The target is a bacterial transcriptional regulator protein.

Target sequence: MKDLKNALDLENYIVNDLKTDEDIKLYLNANLKDYLEDGDFNSFCRALEIVIKAKDTVAGFAQKAGISRTHLYSIFKNEKEPKFSTVVKIFQELGYELEIA

Starting binder sequence: MEEALKELEELIEAINEGKVFQDPEKGRLVLTEENKEALEEIFLAAIENGDVKEVEQLLRKIKDPFVRKFVKYKFKKLEEEYFN

Backbone model:
Amino acid sequence: MKDLKNALDLENYIVNDLKTDEDIKLYLNANLKDYLEDGDFNSFCRALEIVIKAKDTVAGFAQKAGISRTHLYSIFKNEKEPKFSTVVKIFQELGYELEIA
Amino acid sequence: MEEALKELEELIEAINEGKVFQDPEKGRLVLTEENKEALEEIFLAAIENGDVKEVEQLLRKIKDPFVRKFVKYKFKKLEEEYFN
Repeated sequence: MKDLKNALDLENYIVNDLKTDEDIKLYLNANLKDYLEDGDFNSFCRALEIVIKAKDTVAGFAQKAGISRTHLYSIFKNEKEPKFSTVVKIFQELGYELEIA
Repeated sequence: MEEALKELEELIEAINEGKVFQDPEKGRLVLTEENKEALEEIFLAAIENGDVKEVEQLLRKIKDPFVRKFVKYKFKKLEEEYFN
């Protein structure tokens, strides 16, 4: 009960906890593994939003990635499912490559 | 021997009942220092006992997908720090 006075918003805590590229990779990989098991793409999109916020702003990231700001926000609000090409653009702007191992 | 896993099961039940990581008056997800420390203590004890796979299976029982992914991330971070 008393601890709620000093409680942190969980999303903001995670954004601030993702301080290194290693932390970001751990977070994304945990979310990707969870998605591969449960098929919950909306939750994975939320993870992408959190990582983007940890590195930039959503607006700044959209500009760099060449994705419309409105489109990116609609994806994070679960109003639209992105094309695979959009997901690839997001990963590439985050500095990641997709491979078949 | 199984004390950390039992504590984790109890914590997960509390999470799923909305008693942990939630502020029921505001309907938002929160993190208290007490819950952060409890989670870290449980995870470290389980790692020391070699119960990594057992923890991973238990974490699947967390119903809220945002909380589940956060908790899984924190576990992998502690595991990596412990072994590296």

Every structure here, and every gain, loss or neutral result, is computed rather than measured.

## Variant 1: positions 31 and 34

In simulations, the p.Leu31Trp and p.Glu34Leu variant binds less favorably than the starting design, which remains the working design. Binder loop residue Leu31 makes a backbone hydrogen bond with target Leu8 and rests against target Tyr13. Tryptophan loses both and only grazes target Leu10, so its ring may be too bulky here. Binder position 34, in helix 2, makes no lasting contact either way.

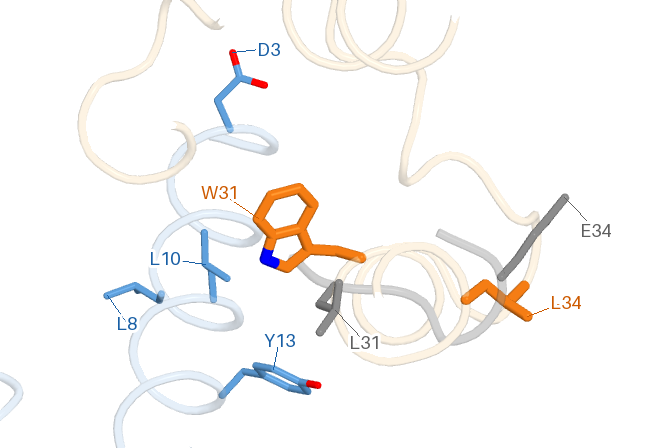
Edits p.Leu31Trp and p.Glu34Leu with target Leu8, Leu10 and Tyr13; old side chains are gray, new ones orange and target residues blue. Only one of the repeated predictions is pictured each time, with dashes for its possible hydrogen bonds; only those that persist from model to model count as bonds in the text.

## Variant 2: positions 72 and 74

For p.Lys72Asp with p.Lys74Phe, the predicted effect is about neutral, and neither is kept. In binder helix 4, position 72 trades a salt bridge with target Asp34 for contact with target Ala30. Position 74 gives up a hydrogen bond to target Tyr13 and a salt bridge with target Asp17, leaving phenylalanine just brushing Tyr13. Both lysines look dispensable, though opposing effects could be canceling.

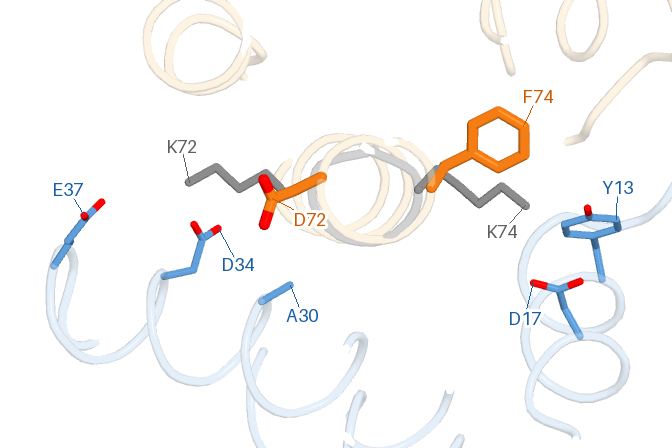
Edits p.Lys72Asp and p.Lys74Phe with target Tyr13, Asp17, Ala30 and Asp34.

## Variant 3: position 32

Per the model, p.Thr32Gly greatly impairs recognition of the target, so it is dropped. Binder Thr32 sits against target Ala7, whereas glycine hardly reaches target Asn6. Nearby, binder Leu29 loses its backbone hydrogen bond and packing with target Leu10, and binder Leu31 leaves target Tyr13. Glycine's flexibility plausibly loosens the whole loop.

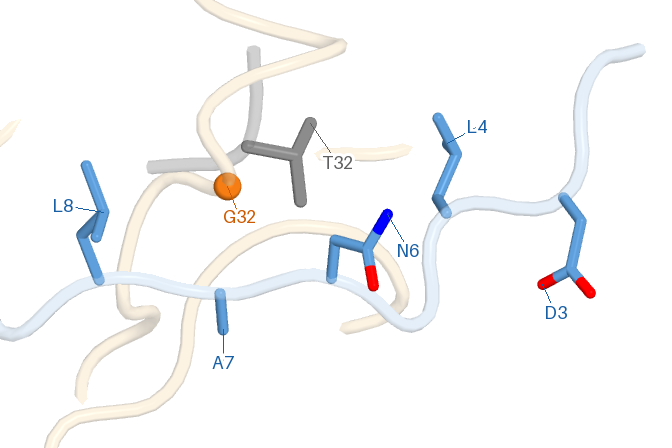
Edit p.Thr32Gly with target Asn6, Ala7 and Leu8.

## Variant 4: position 31

The p.Leu31Val variant shows better predicted binding and becomes the working design. Valine keeps the backbone hydrogen bond to target Leu8 and the contact with target Tyr13, and adds packing on target Leu8 and Leu10. A compact, beta-branched side chain seems to fit where tryptophan does not, and it suits an extended backbone.

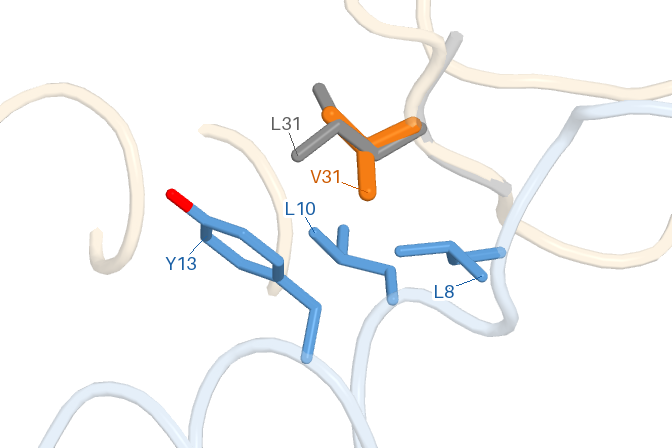
Edit p.Leu31Val with target Leu8, Leu10 and Tyr13.

## Variant 5: positions 29 and 72

Taken together, p.Leu29Asn and p.Lys72Ile come out as a computed gain, and both carry forward. Binder Asn29 preserves leucine's backbone hydrogen bond and packing with target Leu10. Binder Lys72, which by now pairs with target Asp34 and Glu37, gives way to an isoleucine lying against target Ala30. Binder Lys69 also gains a hydrogen bond to target Ser43. Nonpolar contact with alanine may be worth more than exposed salt bridges, but neither edit is tested alone.

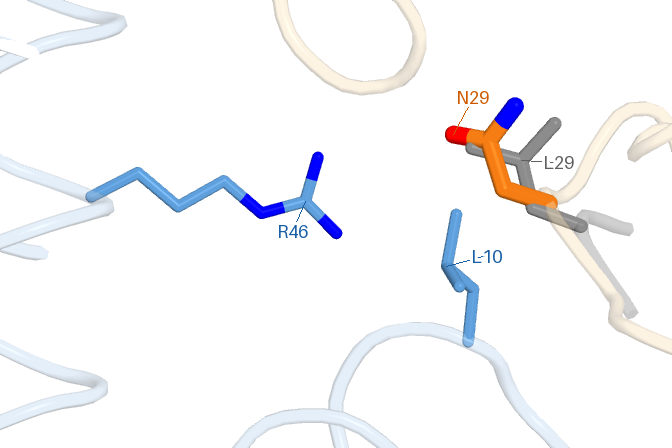
Edit p.Leu29Asn with target Leu10 and Arg46.

## Variant 6: positions 30 and 70

Simulated with the target, the p.Val30Ile and p.Phe70Arg variant binds far less favorably than the working design and is discarded. The model cannot place the binder reliably, so the new contacts are unknown. Beforehand, binder Val30 touches target Ala7, and Phe70 in binder helix 4 covers target Leu10, Tyr13 and Ile14. A charge on that hydrophobic patch is the likelier problem, since burying it means stripping away water.

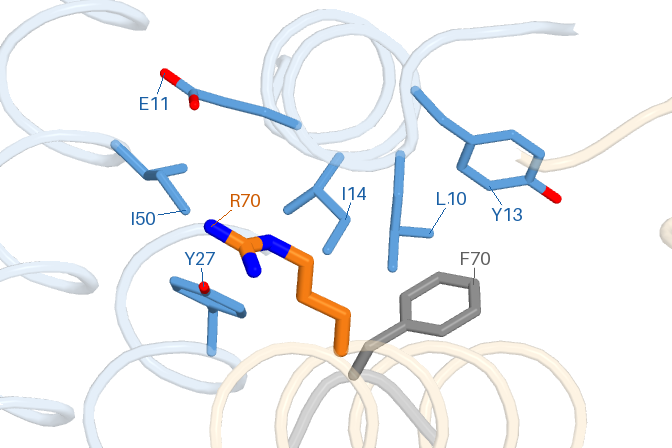
Edit p.Phe70Arg with target Leu10, Tyr13 and Ile14.

## Variant 7: positions 28 and 77

The predicted effect of p.Arg28Gly with p.Lys77Ala is roughly nil, so the working design stands. Binder position 28 loses its salt bridge with target Asp9. Position 77 loses those with target Asp17 and Asp23 and now scarcely meets target Leu26. Meanwhile, binder Pro24 and Val30 pick up target Leu4 and Leu8, respectively. Either these salt bridges contribute little or the new packing compensates.

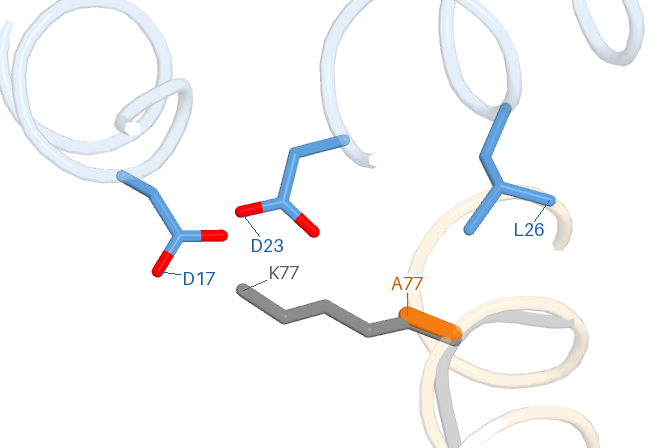
Edit p.Lys77Ala with target Asp17, Asp23 and Leu26.

## Variant 8: positions 74 and 76

According to the model, p.Lys74Leu with p.Lys76Phe probably enhances recognition, and both join the working design. Binder position 74 surrenders its salt bridge with target Asp17 and has no stable contact left. At binder position 76, a lysine that only skims target Leu26 becomes a ring lying across target Asn29, Ala30 and Lys33.

Elsewhere, binder Glu56 pairs with target Lys33, binder Val20 reaches target Met1, and binder Val30 meets target Leu8. Covering more of the target helix, with one less positive charge near its Lys33, is a reasonable explanation, although the edits are not separated.

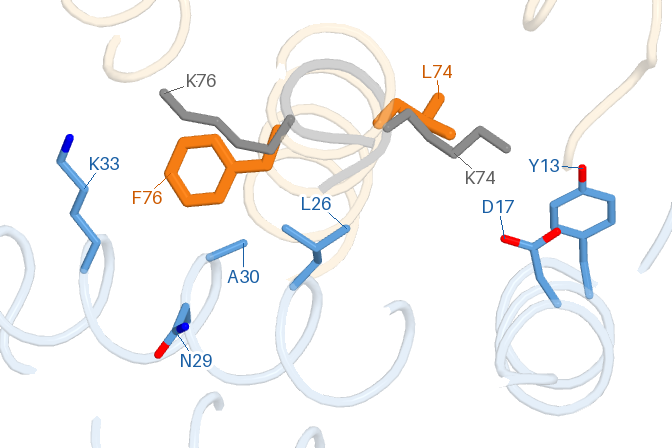
Edits p.Lys76Phe and p.Lys74Leu with target Asp17, Asn29, Ala30 and Lys33.

## Variant 9: positions 68 and 76

The p.Arg68Met and p.Phe76Tyr variant shows much poorer predicted binding and is set aside. Arg68 in binder helix 4 forms salt bridges with target Asp34 and Asp38, while uncharged methionine only grazes Asp34. Binder Tyr76 keeps target Ala30 but loses Asn29 and Lys33. Target Lys33 also loses its pairing with binder Glu56 and ends up near the like charge of binder Arg60. Either edit could be responsible.

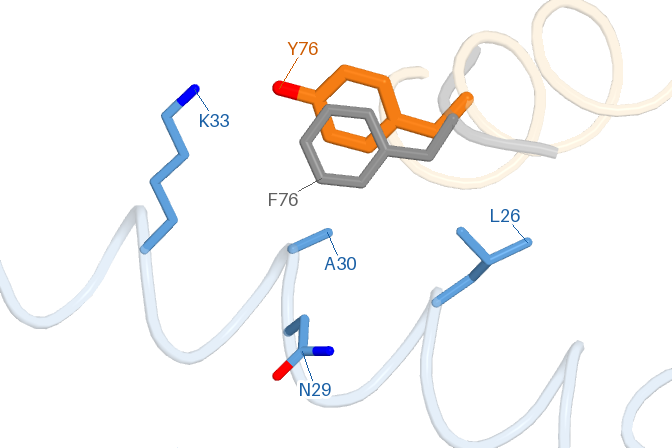
Edit p.Phe76Tyr with target Asn29, Ala30 and Lys33.

## Variant 10: positions 31 and 60

The computed verdict on p.Val31Pro with p.Arg60Leu is a large loss, and neither is kept. Proline has no backbone NH to donate, and binder position 31 loses its hydrogen bond to target Leu8. Its packing shrinks to target Tyr13 alone, and binder Asn29 stops packing on target Leu10. In binder helix 3, Leu60 still touches target Glu37 but cannot replace arginine's salt bridge. Both changes may contribute.

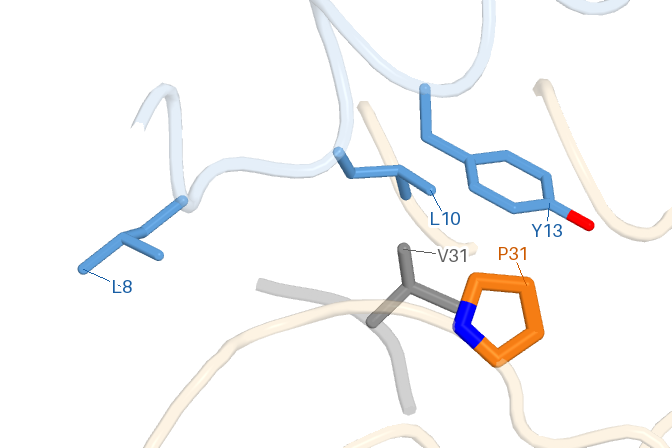
Edit p.Val31Pro with target Leu8, Leu10 and Tyr13.

## Variant 11: position 73

In simulations, p.Tyr73Ile binds far less favorably than the working design and is rejected. Tyr73 in binder helix 4 hydrogen-bonds to target Asp17 and nestles among target Leu18, Leu26 and Tyr27. Isoleucine keeps the last two and adds target Ala30, but loses Asp17 and Leu18. Binder Glu56 also loses its salt bridge with target Lys33. Hydrophobicity alone seems insufficient at a site that uses tyrosine's reach and hydroxyl.

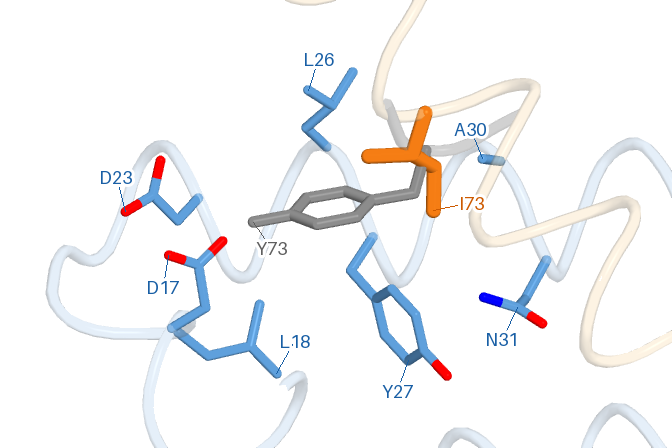
Edit p.Tyr73Ile with target Asp17, Leu18, Leu26, Tyr27 and Ala30.

## Variant 12: positions 30 and 66

For p.Val30Ile with p.Phe66Gln, the predicted effect is unfavorable, so both are dropped. Binder Ile30 keeps target Ala7 but loses target Leu8. Phe66 in binder helix 4 contacts target Leu10, Glu11, Ile14, Arg46 and Ile50, of which glutamine retains only Leu10. A flexible amide seems a poor substitute for a ring that spans two target helices.

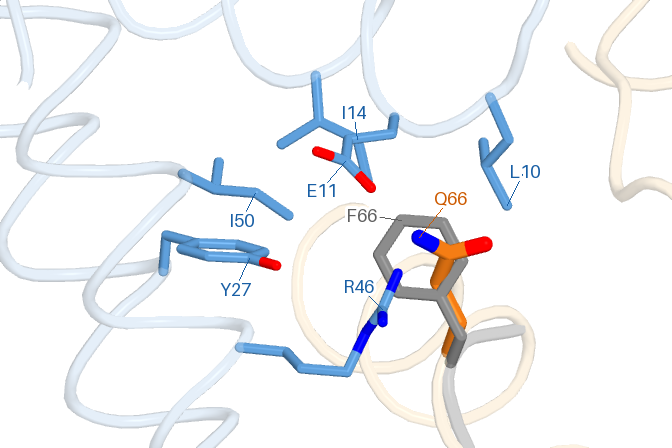
Edit p.Phe66Gln with target Leu10, Glu11, Ile14, Arg46 and Ile50.

## Variant 13: positions 77 and 80

Per the model, p.Lys77Pro with p.Glu80Pro severely impairs recognition, and the pair is discarded. No trustworthy bound arrangement emerges. In the working design, binder Lys77 pairs with target Asp17 and touches target Leu26, while binder Glu80 sits near the like charge of target Glu22. Since alanine at 77 is tolerated in variant 7, the likely cause is proline disrupting binder helix 4.

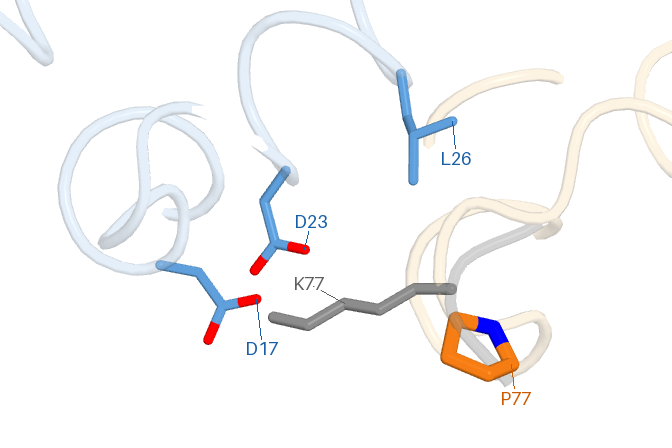
Edit p.Lys77Pro with target Asp17, Asp23 and Leu26.

## Variant 14: position 66

On its own, p.Phe66Gln shows poorer predicted binding and is not kept. Glutamine again touches only target Leu10, giving up target Glu11, Ile14, Arg46 and Ile50. This edit is therefore enough to produce a loss like that of variant 12, without any change at binder position 30.

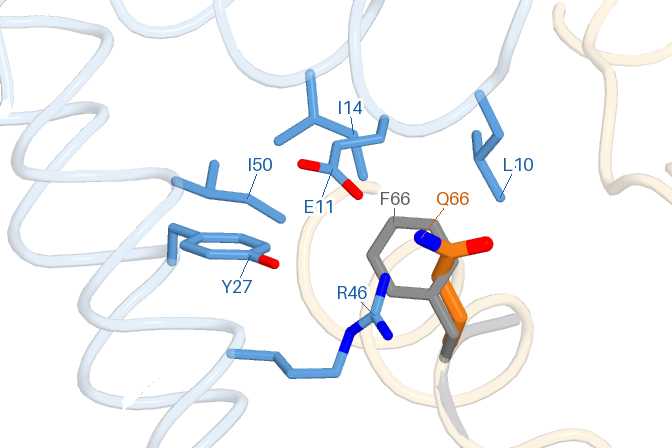
Edit p.Phe66Gln alone with target Leu10, Glu11, Ile14, Arg46 and Ile50.

## Variant 15: positions 23 and 68

Together, p.Asp23Gln and p.Arg68Ala register a large computed loss, so the working design stands. Binder loop position 23 lets go of target Leu4, and binder position 68 loses both target Asp34 and Asp38. The binder shifts on the target, and its Lys69 also parts from Asp38. As in variant 9, this suggests Arg68 is an anchor, though both variants contain a second edit.

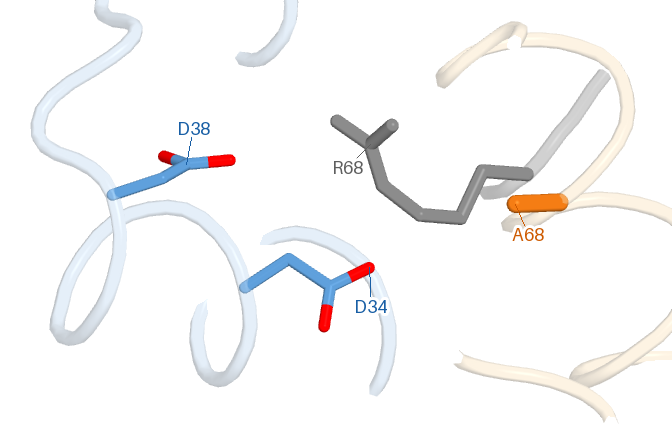
Edit p.Arg68Ala with target Asp34 and Asp38.

## Variant 16: positions 70 and 72

In simulations, the p.Phe70Lys and p.Ile72Val variant binds far less favorably, and neither edit is kept. The model finds no dependable placement. Binder Ile72 normally lies against target Ala30 and Asp34, and valine is only a small trim. The stronger suspect is replacing binder Phe70 with a charge facing target Leu10, Tyr13 and Ile14, as in variant 6.

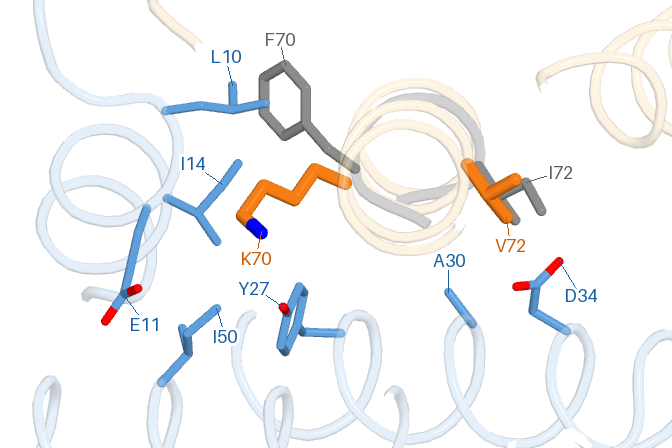
Edits p.Phe70Lys and p.Ile72Val with target Leu10, Ile14, Ala30 and Asp34.

## The resulting design

The best design is variant 8, which carries p.Leu29Asn, p.Leu31Val, p.Lys72Ile, p.Lys74Leu and p.Lys76Phe. It is predicted to bind far better than the starting design, with a confidently modelled interface.

Final binder sequence: MEEALKELEELIEAINEGKVFQDPEKGRNVVTEENKEALEEIFLAAIENGDVKEVEQLLRKIKDPFVRKFVIYLFFKLEEEYFN

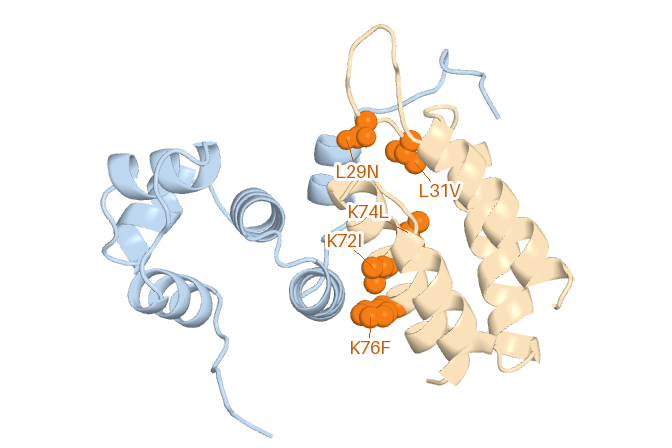
The whole final complex, with the target pale blue, the binder pale orange and side chains that differ from the start as orange spheres.

## What this target wants

The predictions favor an aromatic face on binder helix 4. Phe66 and Phe70 cover the hydrophobic patch around target Leu10 and Ile14, and Tyr73 packs by target Leu18, Leu26 and Tyr27 while hydrogen-bonding to target Asp17. Nonpolar Ile72 and Phe76 extend this face over target Ala30, though each arrives with a partner edit.

They also favor a binder loop whose residues 29 and 31 pair by backbone with target Leu10 and Leu8, with compact valine at 31 and threonine at 32. Positive charge looks most useful where binder Arg68 and Lys69 meet target Asp34 and Asp38, and more expendable at binder positions 28, 72, 74 and 77.

On the binder, the predictions argue against glutamine at 66, isoleucine at 73 and glycine at 32. With less certainty, because the edits come in pairs, they also disfavor a positive charge at 70, loss of Arg68, tryptophan or proline at 31, and prolines in helix 4.